Student: Here are the target, a DUF3127 domain-containing protein from Pseudomonadota, and a nanobody designed against it.

Target: MAVLEGNVAFVNLDEHEVYQGQSTGKYSLVLSLESADADKLAEQGVKLREYEGTKQRKFASKYDVPLFDAEGMDFNGRLTRGSKVRIAYQEGQEHPVHGVSTYLNKVKVLELAEAADGGGDF

Starting nanobody: QVQLVESGGGLVQPRGSLRLSCAASGFIFPDYIWSWYRQAPGKEREMVSTIMLWLGSINYSDSVKGRFTISRDNAKNTVYLHMNSLKPEDTAVYYCNAYTDDGAPWGQGTQVTVSS

How does the nanobody sit?

Tutor: All the structures and binding effects here are computer predictions, not measurements. Numbering runs sequentially along each chain, without an antibody scheme.

In the binder's CDR1, F27, F29 and P30 lie against the target loop spanning Y19 to T24, while D31 pairs with the target's K26 and K58. In CDR2, W54 rests on the target's V30, R49, R57 and K58. The binder's I33, T50, M52 and S57 gather around the target's H98, and CDR3's D101 and D102 form salt bridges with the target's K26 and K62.

Each variant is compared with its parent, the best design so far. Mutations are always in the binder, and the residues they touch are the target's.

Student: Y99, in CDR3, only grazes Q93. If Y99H were the only difference, would binding remain the same?

Tutor: No, it is predicted to fall sharply, with no reliable pose. So faint a contact doesn't explain the loss, though the smaller histidine may support the loop less well.

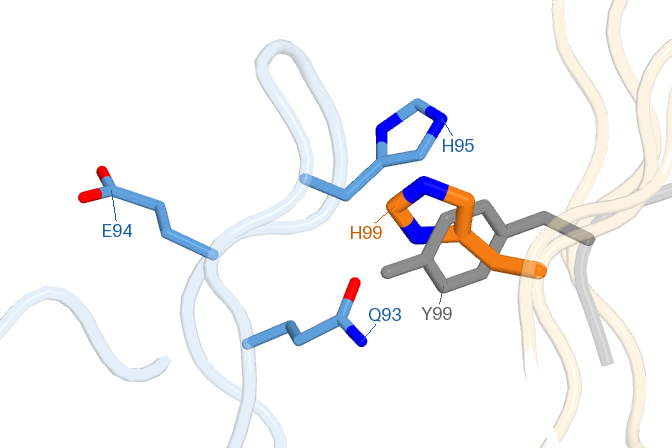
Y99H near the target's Q93, E94 and H95, with the old side chain gray, the new one orange and target residues blue. These views use one predicted model apiece and draw its polar contacts as dashes; a bond that most other predictions lack is treated as absent in the text.

Student: In CDR2, L53 brushes Y19, and L55 lies against K47 and L48. Are L53F and L55E, together with Y99H, likely to strengthen binding?

Tutor: No, they are predicted to weaken it greatly, and no pose is convincing. Y99H does that alone, so we learn little about the other two.

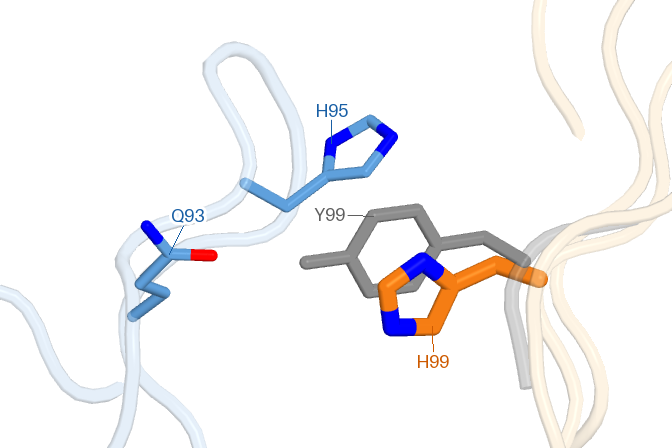
Y99H near Q93 and H95, overlaid on the parent's pose.

Student: CDR1's Y32 skims T24 and K26, and CDR3's A104 has no steady contact. Should I expect Y32R with A104N to leave binding intact, or change it?

Tutor: Change it for the better, by prediction, so this becomes the parent. The contacts don't explain why: R32 sits near the like-charged K26, N104 has no steady partner, and the D31–K26 and D102–K62 salt bridges disappear. W54 does gain Q56, but neither mutation can be credited alone.

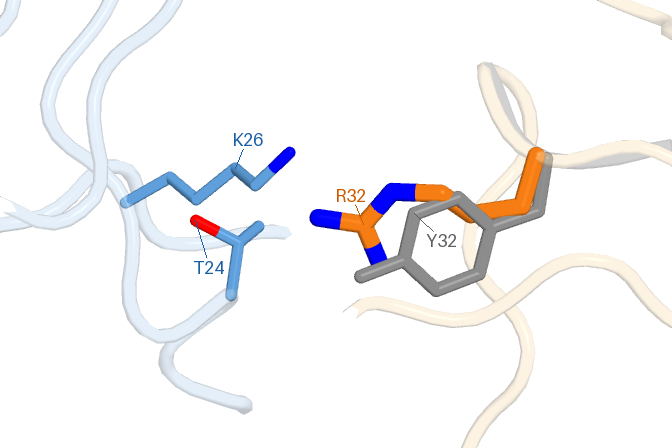
Y32R beside T24 and K26.

Student: F27 now rests on Y19 and Q22, while CDR3's T100 and G103 touch nothing consistently. Is F27Y with T100D and G103S enhancing, neutral or detrimental?

Tutor: Detrimental, in the prediction. Y27 gains a hydrogen bond to Q20 but leaves Q22, D100 pairs with K26, and S103 finds no partner. The framework's N74 loses its hydrogen bond to Y19. Attractive new contacts don't guarantee a better design.

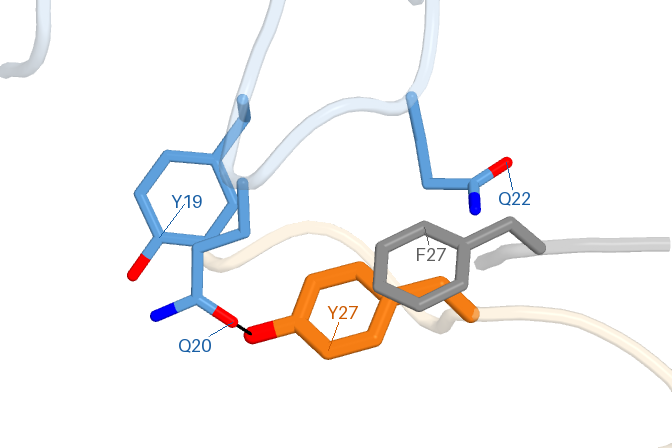
F27Y beside Y19, Q20 and Q22.

Student: R32 is close to K26, and L55 meets K47 and L48. With R32L and L55F, would binding remain the same?

Tutor: No, computed binding drops steeply, and no clear pose emerges. Phenylalanine may be too bulky at position 55, though R32L could also be responsible.

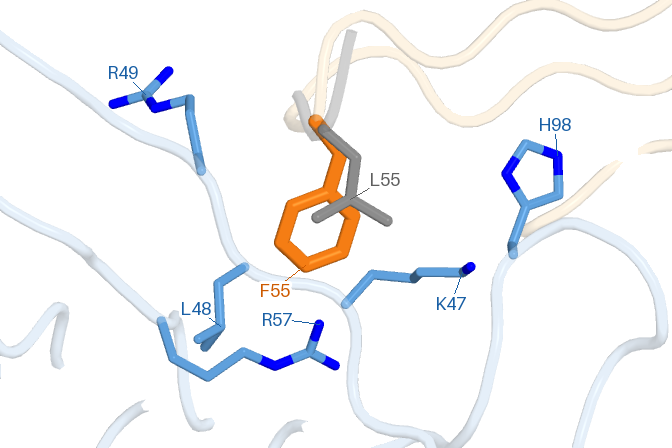
L55F among K47, L48, R49, R57 and H98.

Student: In this parent, F27 touches Y19 and Q22, Y99 leans on H95, and G103 has no partner. Are F27Y, Y99F and G103S likely to strengthen binding?

Tutor: No, the predicted binding is far weaker, without a dependable pose. Replacing a glycine could restrict the shape of CDR3, but this variant cannot separate the three mutations.

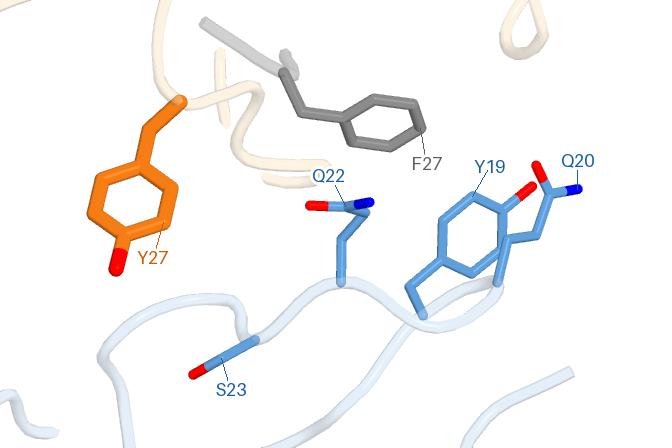
F27Y near Y19, Q20, Q22 and S23, overlaid on the parent's pose.

Student: T50 and S57 both hydrogen-bond to H98, and T50 also touches V97. Should I expect T50K with S57N to leave binding intact?

Tutor: Expect a large change for the worse, with no credible pose. Short hydroxyl side chains probably suit the space around H98, and longer ones may crowd it.

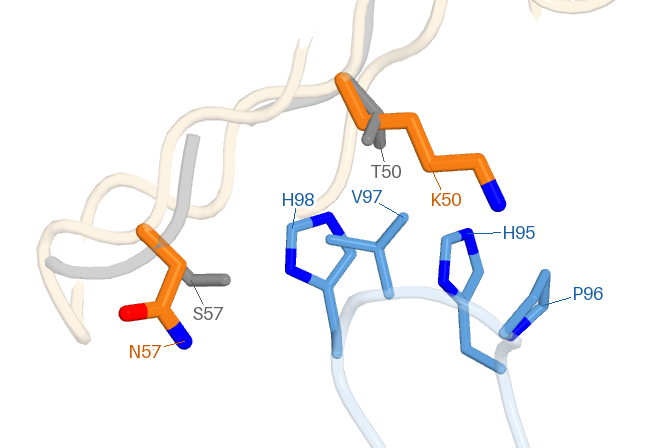
T50K and S57N near H95, P96, V97 and H98, overlaid on the parent's pose.

Student: W54 contacts V30, R49, Q56, R57 and K58, and hydrogen-bonds to D121. How would you classify W54Q?

Tutor: As strongly detrimental to predicted affinity, with no settled pose. Tryptophan offers a broad, flat face to the long arginine and lysine side chains. Glutamine can donate a hydrogen bond but probably cannot replace that surface.

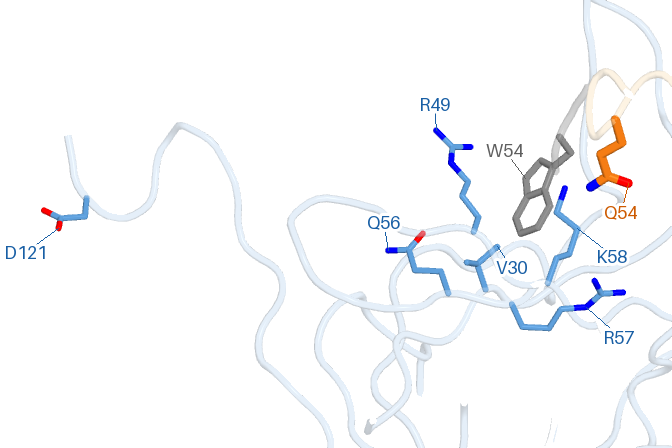
W54Q among V30, R49, Q56, R57, K58 and D121.

Student: I33 sits against H95 and H98. If I33G were the only difference, would binding hold?

Tutor: No, it is predicted to decrease greatly, and the pose becomes uncertain. Glycine leaves no side chain at all for the histidines and may loosen the backbone.

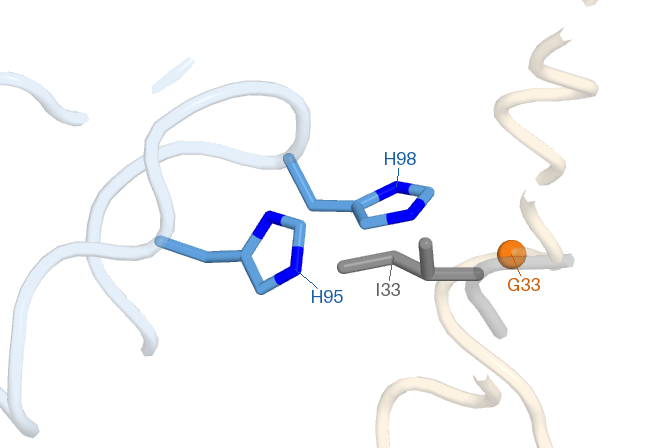
I33G beside H95 and H98.

Student: Take F27 on Y19 and Q22, I33 on those histidines, and the unengaged T100. Are F27Y, I33A and T100D likely to strengthen binding?

Tutor: Yes, the prediction improves, and all three carry forward. Y27 keeps both contacts and adds a hydrogen bond to Q20, A33 still touches H95, and D100 just reaches K26. Elsewhere, L55 gains H98 and D101 gains Y103.

F27Y and T100D fared worse alongside G103S, so their company matters: I33A may help, G103S may hurt, or both.

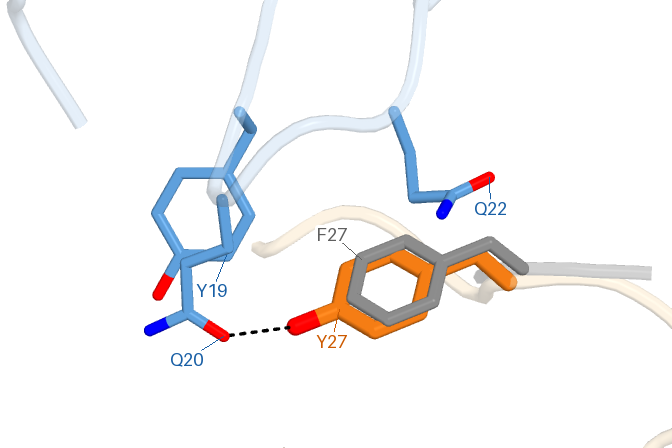
F27Y beside Y19, Q20 and Q22.

Student: L55 now touches K47, L48 and H98. Should I expect L55I to leave binding intact, or change it?

Tutor: The prediction changes much for the worse, with no trustworthy pose. Isoleucine is as hydrophobic as leucine but branches nearer the backbone, so shape probably matters here.

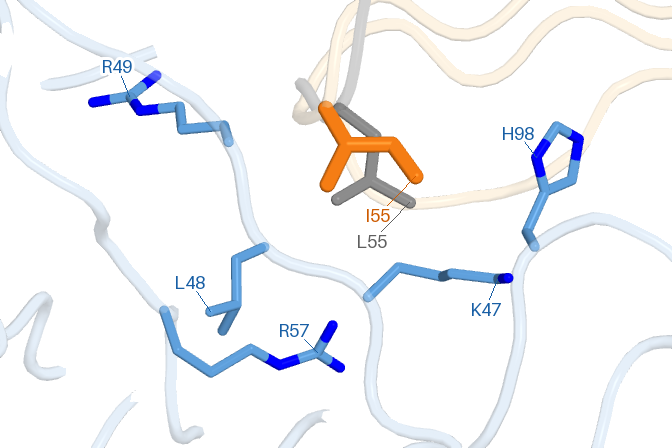
L55I among K47, L48, R49, R57 and H98, overlaid on the parent's pose.

Student: Y27 engages Y19, Q20 and Q22, R32 has no steady contact, and A33 touches H95. Is Y27F with R32D and A33G enhancing, neutral or detrimental?

Tutor: Severely detrimental, as modelled, and no pose stands out. Phenylalanine cannot make the side-chain hydrogen bond tyrosine can, but glycine at 33 already does poorly alone and may be enough to explain this.

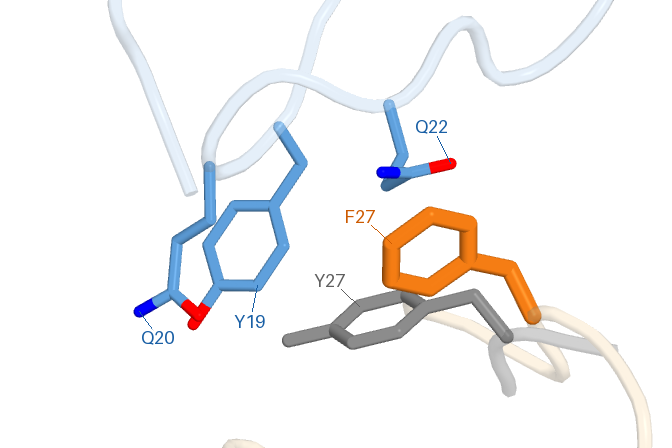
Y27F near Y19, Q20 and Q22, overlaid on the parent's pose.

Student: S57 hydrogen-bonds to H98. With only S57R, would binding remain the same?

Tutor: No, it is expected to fall a long way, leaving no reliable pose. Arginine probably cannot reproduce serine's short hydrogen bond, and it brings positive charge toward a lysine-bearing surface.

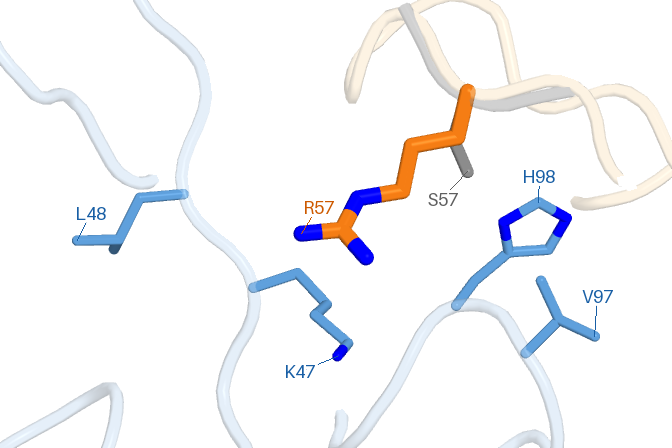
S57R near K47, L48, V97 and H98, overlaid on the parent's pose.

Student: Y27 engages Y19, Q20 and Q22, F29 covers Y19, Q22, S23 and T24, and Y99 touches H95. Are Y27D, F29P and Y99R likely to strengthen binding?

Tutor: No, they are predicted to be about neutral, so the parent stays. D27 retains Y19 and the Q20 hydrogen bond, while P29 keeps only T24. R99 stays on H95 and adds a hydrogen bond to the E94 backbone. Gains may offset losses.

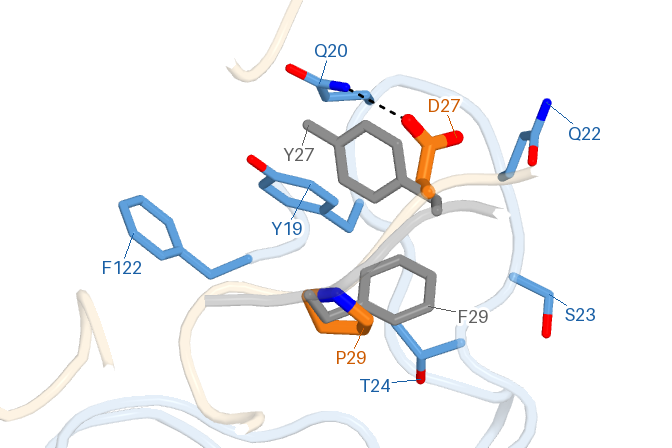
F29P and Y27D near Y19, Q20, Q22, S23, T24 and F122.

Student: With F29 on that same loop and A33 on H95, should I expect F29S and A33G to leave binding intact?

Tutor: Expect it to be much worse, with no convincing pose. Serine gives up the ring's packing surface, but glycine at 33 is present again, so F29S cannot be judged separately.

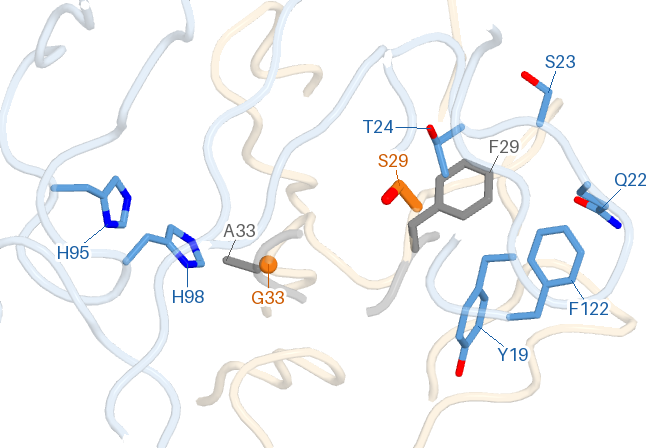
F29S and A33G near Y19, Q22, S23, T24, H95, H98 and F122.

Student: P30 lies against Y19 and F122, and M52 against H98. How would you classify P30G with M52D?

Tutor: As highly detrimental to computed affinity, with the pose unresolved. Glycine removes proline's rigidity, and aspartate puts a charge where a nonpolar chain meets the histidine. Either could be the cause.

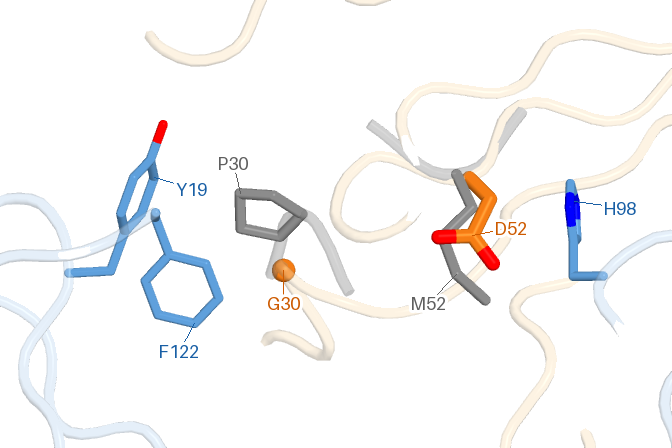
P30G and M52D near Y19, H98 and F122, overlaid on the parent's pose.

Student: P30 touches Y19 and F122, I51 grazes H98, and S57 hydrogen-bonds to it. With P30Y, I51S and S57R, would binding remain the same?

Tutor: No, a large decrease is predicted. Y30 hydrogen-bonds to D121 and the S51 backbone to H98, but Y27 and F29 both lose Y19. R57 lands near the target's K47, which fits charge repulsion as one reason S57R also fares badly alone.

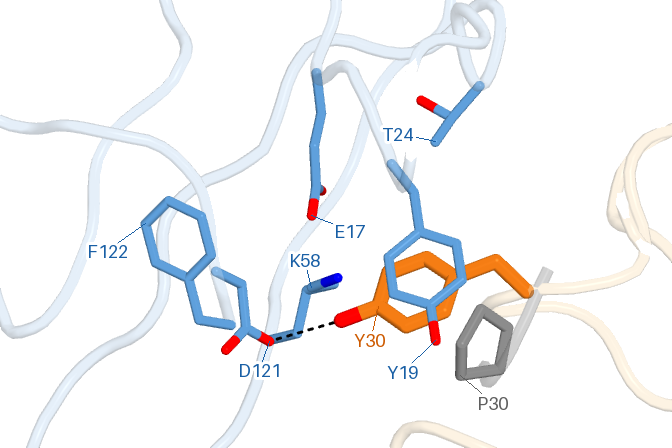
P30Y among E17, Y19, T24, K58, D121 and F122.

Student: Y99 rests on H95. Is Y99F alone likely to strengthen binding?

Tutor: Yes, it is predicted to, and it is kept. F99 lies against both Q93 and H95, and N74 regains its hydrogen bond to Y19. Dropping the hydroxyl may let the ring settle more closely. Its earlier poor showing therefore probably reflects the accompanying mutations or the different parent.

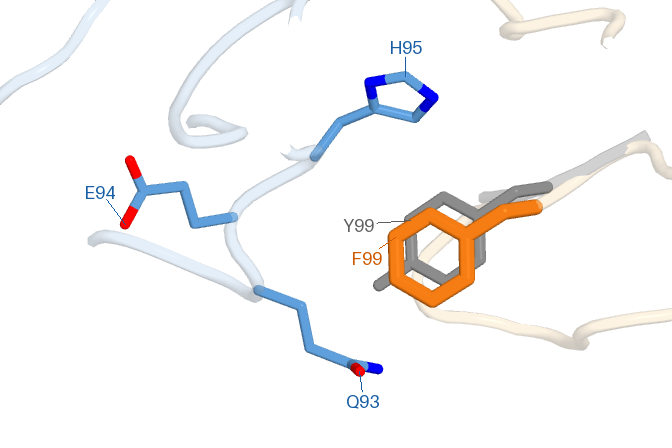
Y99F beside Q93, E94 and H95.

Student: Which design is best overall?

Tutor: That last variant, carrying F27Y, Y32R, I33A, Y99F, T100D and A104N. It is predicted to bind far better than the start, with a confidently modelled interface.

Final nanobody: QVQLVESGGGLVQPRGSLRLSCAASGYIFPDRAWSWYRQAPGKEREMVSTIMLWLGSINYSDSVKGRFTISRDNAKNTVYLHMNSLKPEDTAVYYCNAFDDDGNPWGQGTQVTVSS

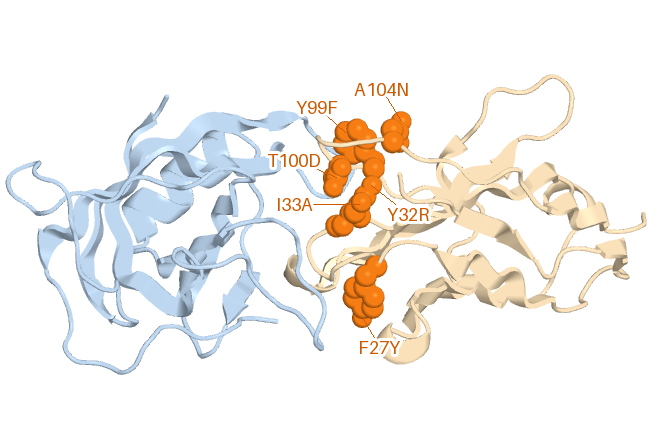
The final complex, with the target pale blue, the binder pale orange and side chains that differ from the start as orange spheres.

Student: What does this target want from a binder?

Tutor: The predictions favor tryptophan at binder position 54, spread across the target's V30, R49 and Q56 to K58, with leucine next door at 55. Around the target's H98, they favor the short hydroxyl residues T50 and S57 and the nonpolar M52, though only S57 is varied alone. Against the target's H95, they favor alanine at 33 and phenylalanine at 99.

The binder's Y27, F29 and P30 cover the target's Y19 loop, though 27 and 29 can accept other residues in combination. Its aspartates at 31 and 102 meet the target's K58, K26 and K62, and D101 hydrogen-bonds to the target's Q93, S101 and Y103.

The predictions argue against glycine at 33, glutamine at 54, isoleucine at 55, arginine at 57 and histidine at 99. Serine at 103 is suspect too, but it never appears alone.